# Side-chain chemistry at an antibody interface with TusA

The site on the sulfurtransferase TusA poses a mixed chemical problem. A binder must cover a hydrophobic patch of proline and leucines, hydrogen-bond to an adjoining loop, and accommodate both basic and acidic side chains nearby. All structures here are computed rather than measured, so every effect on binding is a prediction.

Target sequence: MSENIHTLDARGLNCPLPILKTKKAIAALAAGDILEVTSTDPGSVKDLDSFCSQTGHEMVSSEQLENGFFFRIRKV

Starting antibody Fv: VH: QVQLVQSGAEVKKPGASVKVSCKASGYTFTNYIMHWVRQAPGQGLEWMGYIELDDGDTKYNEKFRGKATMTSDTSASTAYMELSSLRSDDTAVYYCARNSESSWPLAYWGQGTTVTVSS VL: DIVMTQSPSTLSASVGDRVTITCKASQDIRKLLAWYQQKPGKAPKLLISDASTLQSGVPSRFSGSGSGTEFTLTISSLQPDDFATYFCQQSLWLSLTFGQGTKLEIK

Backbone model:
Amino acid sequence: MSENIHTLDARGLNCPLPILKTKKAIAALAAGDILEVTSTDPGSVKDLDSFCSQTGHEMVSSEQLENGFFFRIRKV
Amino acid sequence: QVQLVQSGAEVKKPGASVKVSCKASGYTFTNYIMHWVRQAPGQGLEWMGYIELDDGDTKYNEKFRGKATMTSDTSASTAYMELSSLRSDDTAVYYCARNSESSWPLAYWGQGTTVTVSS
Amino acid sequence: DIVMTQSPSTLSASVGDRVTITCKASQDIRKLLAWYQQKPGKAPKLLISDASTLQSGVPSRFSGSGSGTEFTLTISSLQPDDFATYFCQQSLWLSLTFGQGTKLEIK
């Protein structure tokens, strides 16, 4: 079964908008799909980790890049 | 510096409506959400909802659904809250508030707008 | 909804006293709790975020502690400027809820 990969660009947005956009985007996905989120807000690391813990969605990866942050979240 | 300046006090009769404004300065308006909080005389704080200022999407406390309508004018960096079908128990101070740059608690508050509903 | 319950509702104290205000959450909110101070006719002022992180410009006599469901705000040596109403607030959800408030009065 292939996993569909979806992208969300939350660069420039500040707390709590990255998590709000992530919540909306992942609601539209099918179970097993991957949402790739890009942000520049350092608060998004804590916020998205907390979101995954609360919802049960899988944080596949969480990376700090030179100019931001990148997350891969699997809808469970 | 972040500033939230609200419109002045209002006195209304039951059944009327009122629209409170909250003008923001000192930051990029559309990068944040805006909360509205109510405080009835001698009472505690009640969260009413927020508006996402980039696209206008809203979340309401269910108690205020149908009573309150939150909108914005991004070109004016101004958020609005309209209260409809006013009753005497809508008498309160209404605040706009914004979270800090890094967390969800409300670091910046407007000065409050007193709405008095009396016959 | 997460219900926040403060105690006591009213606290009488003298300048120089150590005072403690308690906030209980109806479910585990980890450390995601804020404290506010409000004086009559003024907007609330954020004092503490994340249970214990003091906001810029807040005097060091204020401190917060706790996690899970029980939290405290402590003023180590009460000053005249500290007579006010204090609110706790959960920040686990953006649908915010506040405690009912604790009024700190001069004895």
């Amino acid at each position: 079964m292939s996993e569909n990969i979806h992208t969300l660009d939350a660069r420039g947005l500040n707390c709590p908008l990255p998590i709000l956009k992530t919540k909306k985007a992942i609601a539209a996905l099918a179970a097993g799909d991957i949402l790739e989120v890009t942000s520049t807000d350092p608060g998004s690391v804590k916020d998205l980790d907390s979101f995954c813990s609360q919802t049960g969605h899988e944080m596949v990866s969480s990376e700090q890049l030179e100019n931001g942050f990148f997350f891969r979240i699997r809808k469970v | 510096q972040v500033q939230l300046v609200q419109s002045g006090a209002e006195v209304k009769k039951p059944g009327a409506s009122v629209k409170v404004s909250c003008k923001a300065s000192g930051y990029t308006f559309t990068n944040y959400i805006m909360h509205w909080v109510r405080q009835a005389p001698g009472q505690g704080l009640e969260w009413m909802g927020y508006i996402e200022l980039d696209d206008g999407d809203t979340k309401y406390n269910e108690k205020f659904r149908g009573k309150a309508t939150m909108t914005s004018d991004t070109s004016a960096s101004t958020a609005y809250m309209e209260l409809s079908s006013l009753r005497s128990d809508d008498t309160a101070v209404y605040y706009c508030a914004r979270n800090s740059e890094s967390s969800w608690p409300l670091a910046y508050w407007g000065q409050g707008t007193t709405v008095t509903v009396s016959s | 909804d997460i219900v926040m319950t403060q105690s006591p509702s009213t606290l009488s104290a003298s300048v120089g006293d150590r005072v403690t205000i308690t906030c209980k959450a109806s479910q585990d909110i980890r450390k995601l709790l804020a404290w506010y101070q409000q004086k009559p006719g003024k907007a609330p002022k954020l004092l503490i975020s994340d249970a214990s992180t003091l906001q810029s410009g807040v005097p060091s006599r204020f401190s917060g502690s706790g996690s899970g469901t029980e939290f405290t705000l402590t003023i180590s040596s009460l000053q005249p400027d500290d007579f006010a109403t204090y609110f706790c607030q959960q920040s686990l959800w953006l649908s915010l809820t506040f405690g009912q408030g604790t009024k700190l009065e001069i004895k």

Numbering is sequential along each chain. H: and L: mark the binder's heavy and light chains, and target residues have no prefix.

Initially, CDR-H1 meets the Gly12 to Pro16 loop, while the acids of CDR-H2 pair with Lys21 and Lys24. In CDR-H3, H:Trp104 contacts Pro16, Ile19 and Asp47. The light chain reaches Pro16, Leu20, Lys46, Ser50 and Gln54.

## Asn14 and the hydrophobic patch

The first candidate, H:Tyr32 to Asp, is predicted to be harmless. Aspartate keeps the packing against Asn14 and adds a hydrogen bond to it, but H:Asn31 loses one to the same residue, suggesting an even trade. The starting design remains the running best.

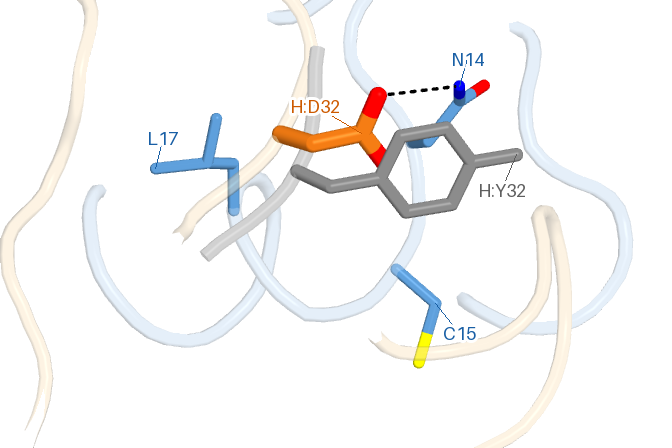
H:Tyr32 to Asp beside Asn14, Cys15 and Leu17, with the old side chain gray, the new one orange and target residues blue. Here and below, any dashes link polar atoms that lie close in one sampled model; a bond that most other predictions lack is treated as absent in the text.

Swapping L:Leu94 to Gly is predicted to be helpful and is carried forward. The leucine's contacts with Pro16 and Leu20 disappear, but H:Glu101 gains a backbone hydrogen bond to Asn14, H:Ser102 bonds to Asp41, and L:Trp93 reaches Phe51. Removing the side chain may let the neighboring loops settle differently.

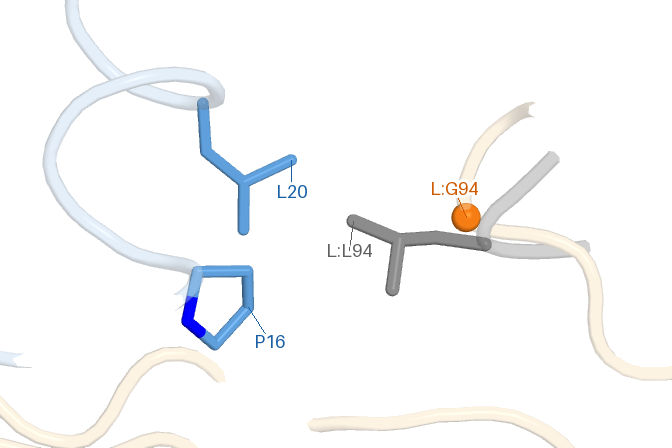
L:Leu94 to Gly, with Pro16 and Leu20.

H:Ile33 to Leu is predicted to be harmful and is set aside. Leucine retains Pro16 and Leu17 and adds Leu20, while the salt bridge from L:Asp50 to Lys46 is lost. Isoleucine's branching may fit better, despite its shorter reach.

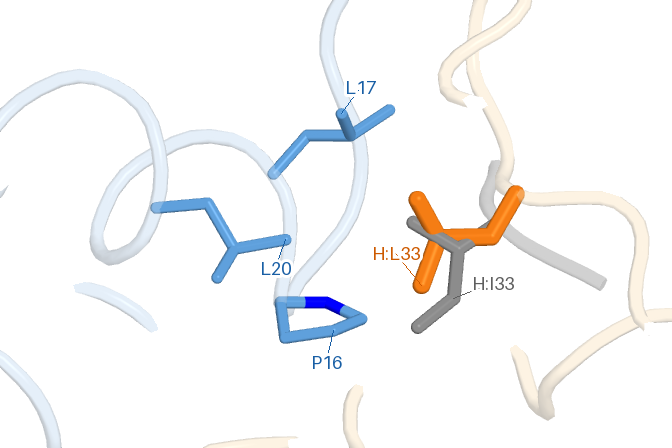
H:Ile33 to Leu, with Pro16, Leu17 and Leu20.

Together, H:Ser103 to Trp and L:Trp93 to Asp are predicted to be very harmful. The serine had grazed Cys15, and the light-chain tryptophan had covered Phe51 and Gln54. This candidate cannot be placed reliably on the target, so neither swap can be singled out.

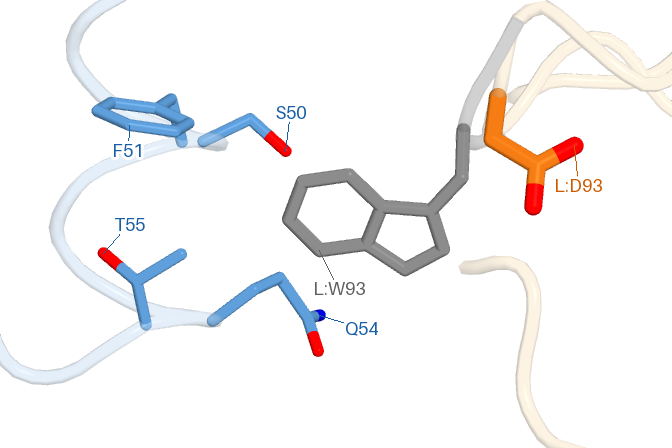
L:Trp93 to Asp, laid onto the earlier design's pose near Ser50, Phe51 and Gln54.

## The heavy-chain loops around Cys15

Pairing H:Asn31 to Lys with H:Trp104 to Ile is predicted to be harmless, leaving the running best unchanged. Lysine keeps the backbone bond to Asn14 and lies against that residue, but gives up the bond to Gly12. Isoleucine only skims Pro16, where tryptophan had packed. New nonpolar contacts with Leu13, Ile19 and Leu20 elsewhere may compensate.

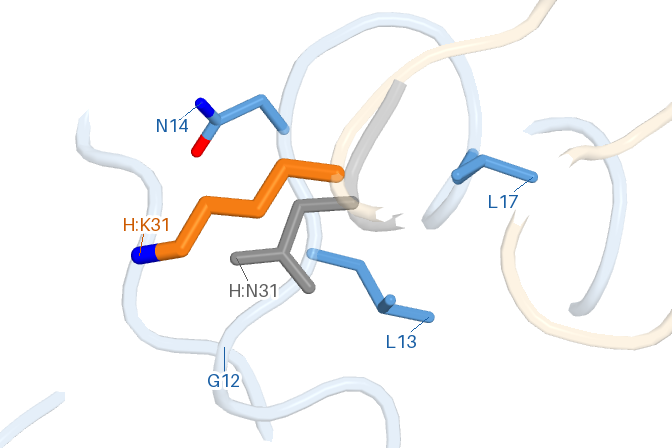
H:Asn31 to Lys, with Gly12, Leu13 and Asn14.

For H:Asn99 to Gln with L:Leu32 to Phe, the predicted effect is very harmful. The asparagine had hydrogen-bonded to the Cys15 backbone, whereas the leucine had no stable partner on the target. Both replacements are larger and could cause crowding, but the modeled complex is too uncertain to show this.

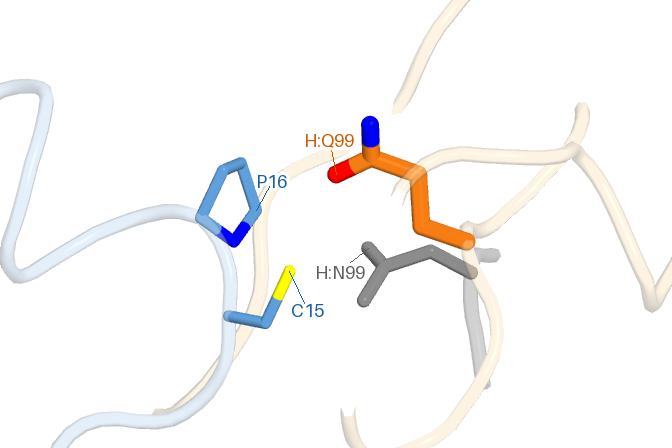
H:Asn99 to Gln, with Cys15 and Pro16.

H:Glu101 to Asn plus H:Trp104 to Ser is predicted to be harmful. The backbone bond from H:Glu101 to Asn14 and the tryptophan's packing on Pro16 both vanish, as do light-chain links to Lys46 and Ser50. A small polar serine is plausibly poor cover for proline, although its effect is not isolated.

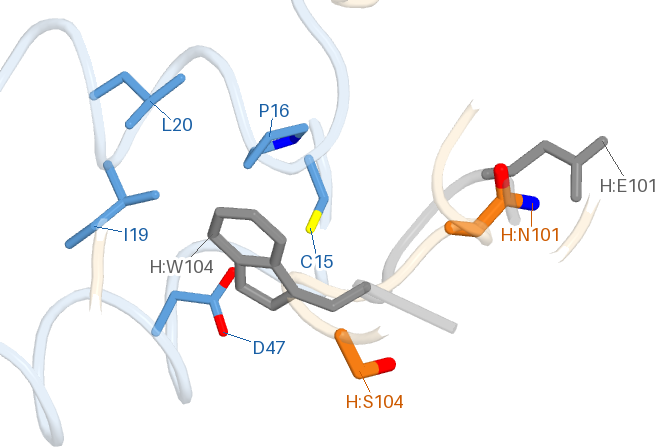
H:Glu101 to Asn and H:Trp104 to Ser, with Cys15, Pro16, Ile19 and Asp47.

A candidate combining H:Asn99 to Asp and H:Glu101 to Gln is predicted to be very harmful. The original residues bonded to Cys15 and Asn14, respectively, and no dependable arrangement emerges for their replacements. Aspartate lacks asparagine's hydrogen-bond donor, so this result and the earlier one with H:Gln99 may reflect a need for a short, neutral amide.

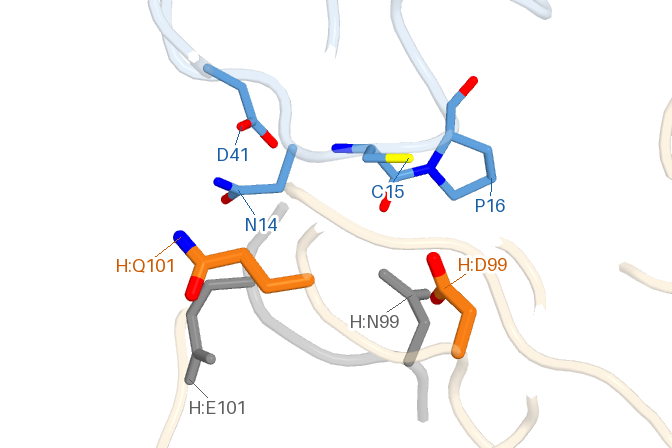
H:Asn99 to Asp and H:Glu101 to Gln, with Asn14, Cys15, Pro16 and Asp41.

H:Ser103 to Arg with H:Trp104 to Ser is predicted to be very harmful. Arginine replaces a marginal contact at Cys15 with a salt bridge to Asp47, but H:Ser104 does not reach Pro16, and H:Glu52 leaves Leu20. The new charge pair apparently cannot offset what is lost.

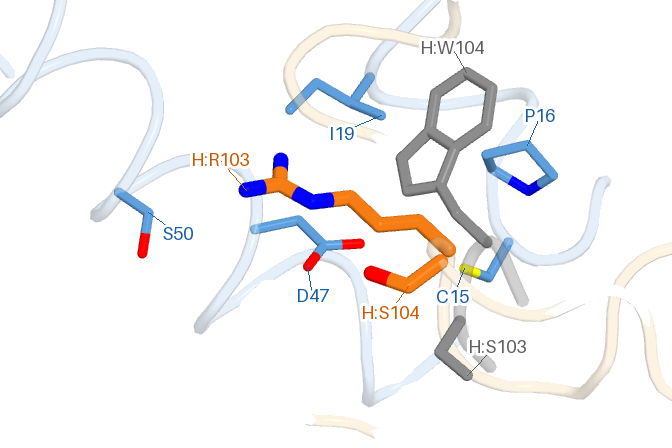
H:Ser103 to Arg and H:Trp104 to Ser near Cys15, Pro16 and Asp47, with the old binder laid onto the new pose.

Changing H:Asn31 to Ile and H:Glu101 to Arg is predicted to be harmless, though it is not retained. Isoleucine exchanges the Gly12 hydrogen bond for packing and preserves the backbone bond to Asn14. At H:101, a bond to Asn14 gives way to a salt bridge with Asp41. Gains and losses seem to balance.

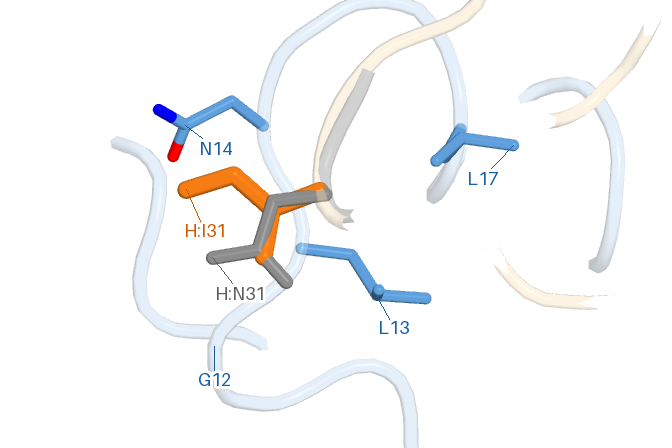
H:Asn31 to Ile, with Gly12, Leu13 and Asn14.

The combination of H:Thr30 to Ile and H:Tyr32 to Met is predicted to be very harmful. Threonine had brushed Leu13 and Leu17, and tyrosine had rested against Asn14. The swaps might disturb the shape of CDR-H1, but without a trustworthy structure the cause remains open.

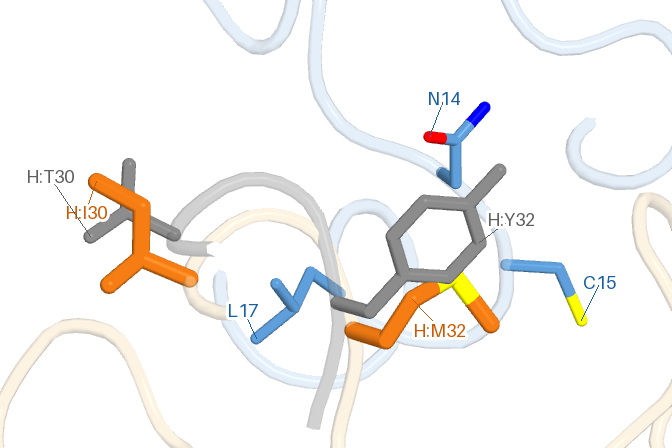
H:Thr30 to Ile and H:Tyr32 to Met, with Asn14, Cys15 and Leu17.

H:Asn31 to Ser together with L:Lys31 to Asp is predicted to be helpful, and both join L:Gly94 in the running best. Serine keeps the bonds to Gly12 and Asn14 with a smaller side chain, while neither residue at L:31 steadily touches the target. H:Asp54 gains packing on Leu13 and H:Trp104 on Leu20, although polar links elsewhere to Asn14, Lys24 and Asp41 lapse. The contacts do not reveal which swap matters.

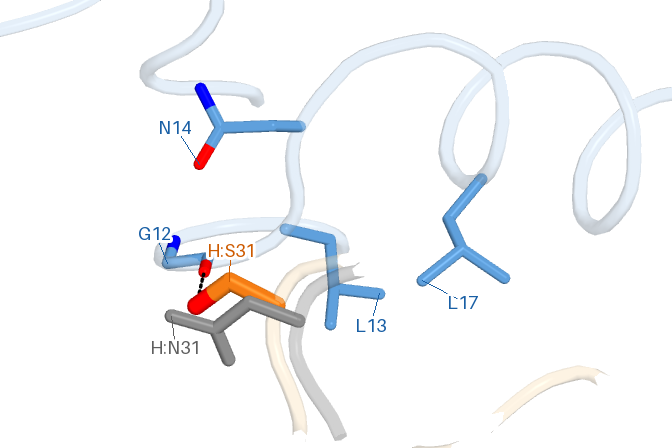
H:Asn31 to Ser, with Gly12, Leu13 and Asn14.

## The Asp47 to Gln54 face and the light chain

Introducing H:Ser103 to Arg with L:Trp93 to Glu is predicted to be helpful, and both swaps are kept. Where serine scarcely reached Cys15, arginine lies along Cys15, Pro16 and Ile19 and pairs with Asp47, despite the like charge of nearby Lys23. Glutamate gives up the tryptophan's contact with Gln54. Arginine's aliphatic stem and charged tip appear suited to this mixed surface. Unlike the earlier H:Arg103 candidate, this one retains H:Trp104, which may matter, although other positions also differ.

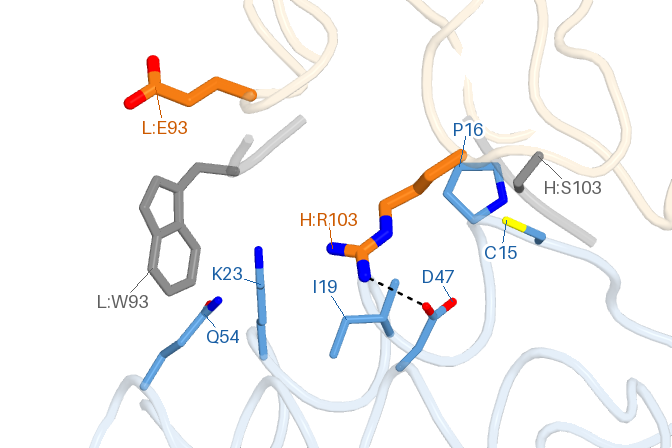
H:Ser103 to Arg and L:Trp93 to Glu, with Cys15, Pro16, Ile19, Lys23, Asp47 and Gln54.

L:Arg30 to Gln is predicted to be harmless and is not adopted. Either side chain only grazes Gln54, suggesting that charge matters little at this edge.

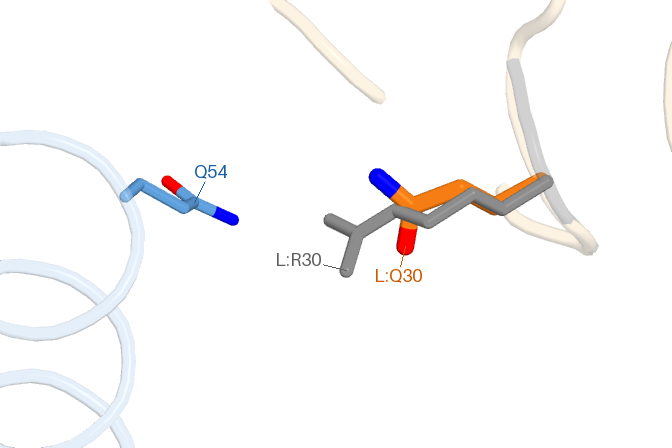
L:Arg30 to Gln, with Gln54.

Reverting L:Glu93 to Trp while changing L:Leu96 to Ala is predicted to be harmful. Tryptophan gains contacts with Ile19, Phe51 and Gln54, but H:Arg103 lifts off Cys15 and Pro16. Neither residue at L:96 steadily contacts the target, though the smaller one could weaken support between the chains.

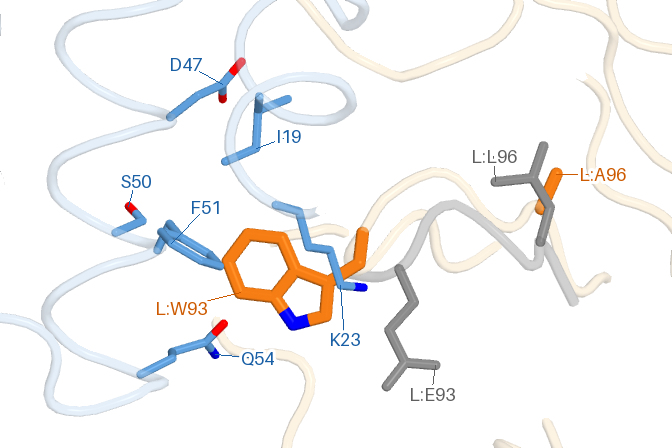
L:Glu93 to Trp and L:Leu96 to Ala near Ile19, Phe51 and Gln54, with the old binder laid onto the new pose.

With H:Ala107 to Gly as its partner, L:Glu93 to Trp is again predicted to be harmful. Tryptophan meets Phe51 and Gln54, H:Arg103 loses Pro16, and H:107 remains without a stable target contact. The recurring pattern suggests that L:Trp93 shifts the arginine, but each reversion comes with another swap.

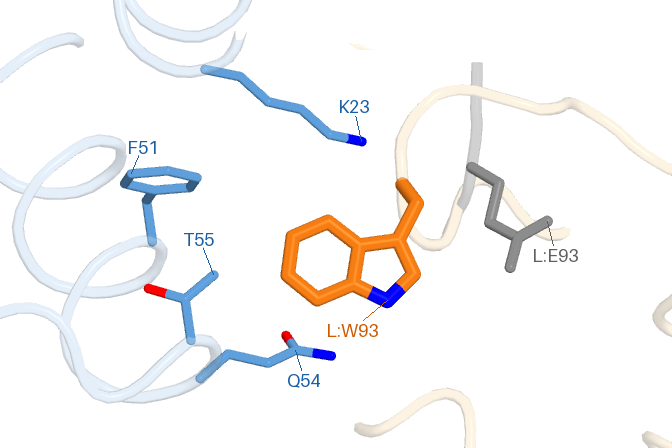
L:Glu93 to Trp, with Lys23, Phe51 and Gln54.

L:Ile29 to Val is predicted to be harmful. Neither residue has a lasting contact with the target, and the only change is that H:Arg103 no longer sits close to Lys23. The contacts do not explain this result.

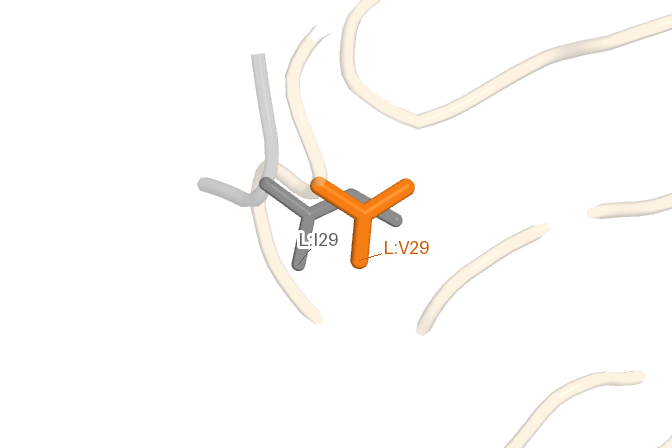
L:Ile29 to Val, with no target residue close enough to be drawn.

## The whole interface

The overall best design carries H:Asn31 to Ser, H:Ser103 to Arg, L:Lys31 to Asp, L:Trp93 to Glu and L:Leu94 to Gly. It is predicted to be far better than the start, with a confidently modeled interface.

Final sequence: VH: QVQLVQSGAEVKKPGASVKVSCKASGYTFTSYIMHWVRQAPGQGLEWMGYIELDDGDTKYNEKFRGKATMTSDTSASTAYMELSSLRSDDTAVYYCARNSESRWPLAYWGQGTTVTVSS VL: DIVMTQSPSTLSASVGDRVTITCKASQDIRDLLAWYQQKPGKAPKLLISDASTLQSGVPSRFSGSGSGTEFTLTISSLQPDDFATYFCQQSLEGSLTFGQGTKLEIK

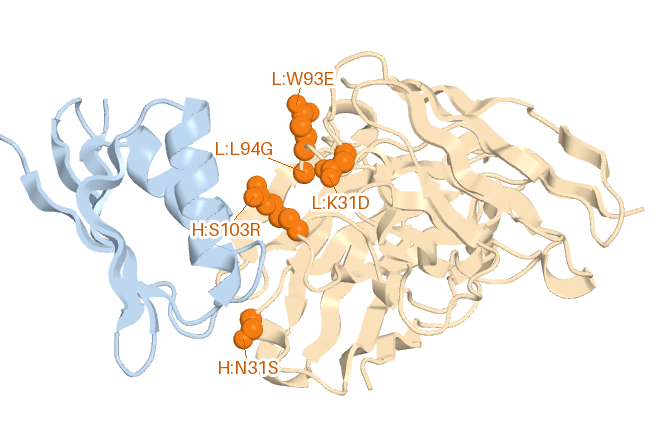
The final complex, with the target pale blue, the binder pale orange and side chains that differ from the start as orange spheres.

The predictions favor an interface carried by the heavy chain. Short polar side chains at H:Ser31 and H:Asn99 bond to the backbone of Gly12 and Cys15, with H:31 tolerating varied replacements, and H:Tyr32 lies against Asn14. Branched or aromatic side chains at H:Ile33, H:Tyr50 and H:Trp104 cover Pro16, Leu17 and Leu20. The acids H:Glu52, H:Asp54, H:Asp55 and H:Asp57, never varied here, pair with Lys21 and Lys24, while the long, basic H:Arg103 reaches Asp47. In the light chain, the predictions favor glycine at L:94 and, less certainly, glutamate at L:93 alongside that arginine.

They disfavor leucine at H:33 and valine at L:29, conservative as those swaps seem. Paired swaps also argue against serine at H:104, replacement of H:Asn99, H:Ile30 with H:Met32, and H:Trp103 with L:Asp93. In these models, added hydrophobic contact is not enough by itself, and preserving the heavy chain's fit around Cys15 and Pro16 appears to matter more.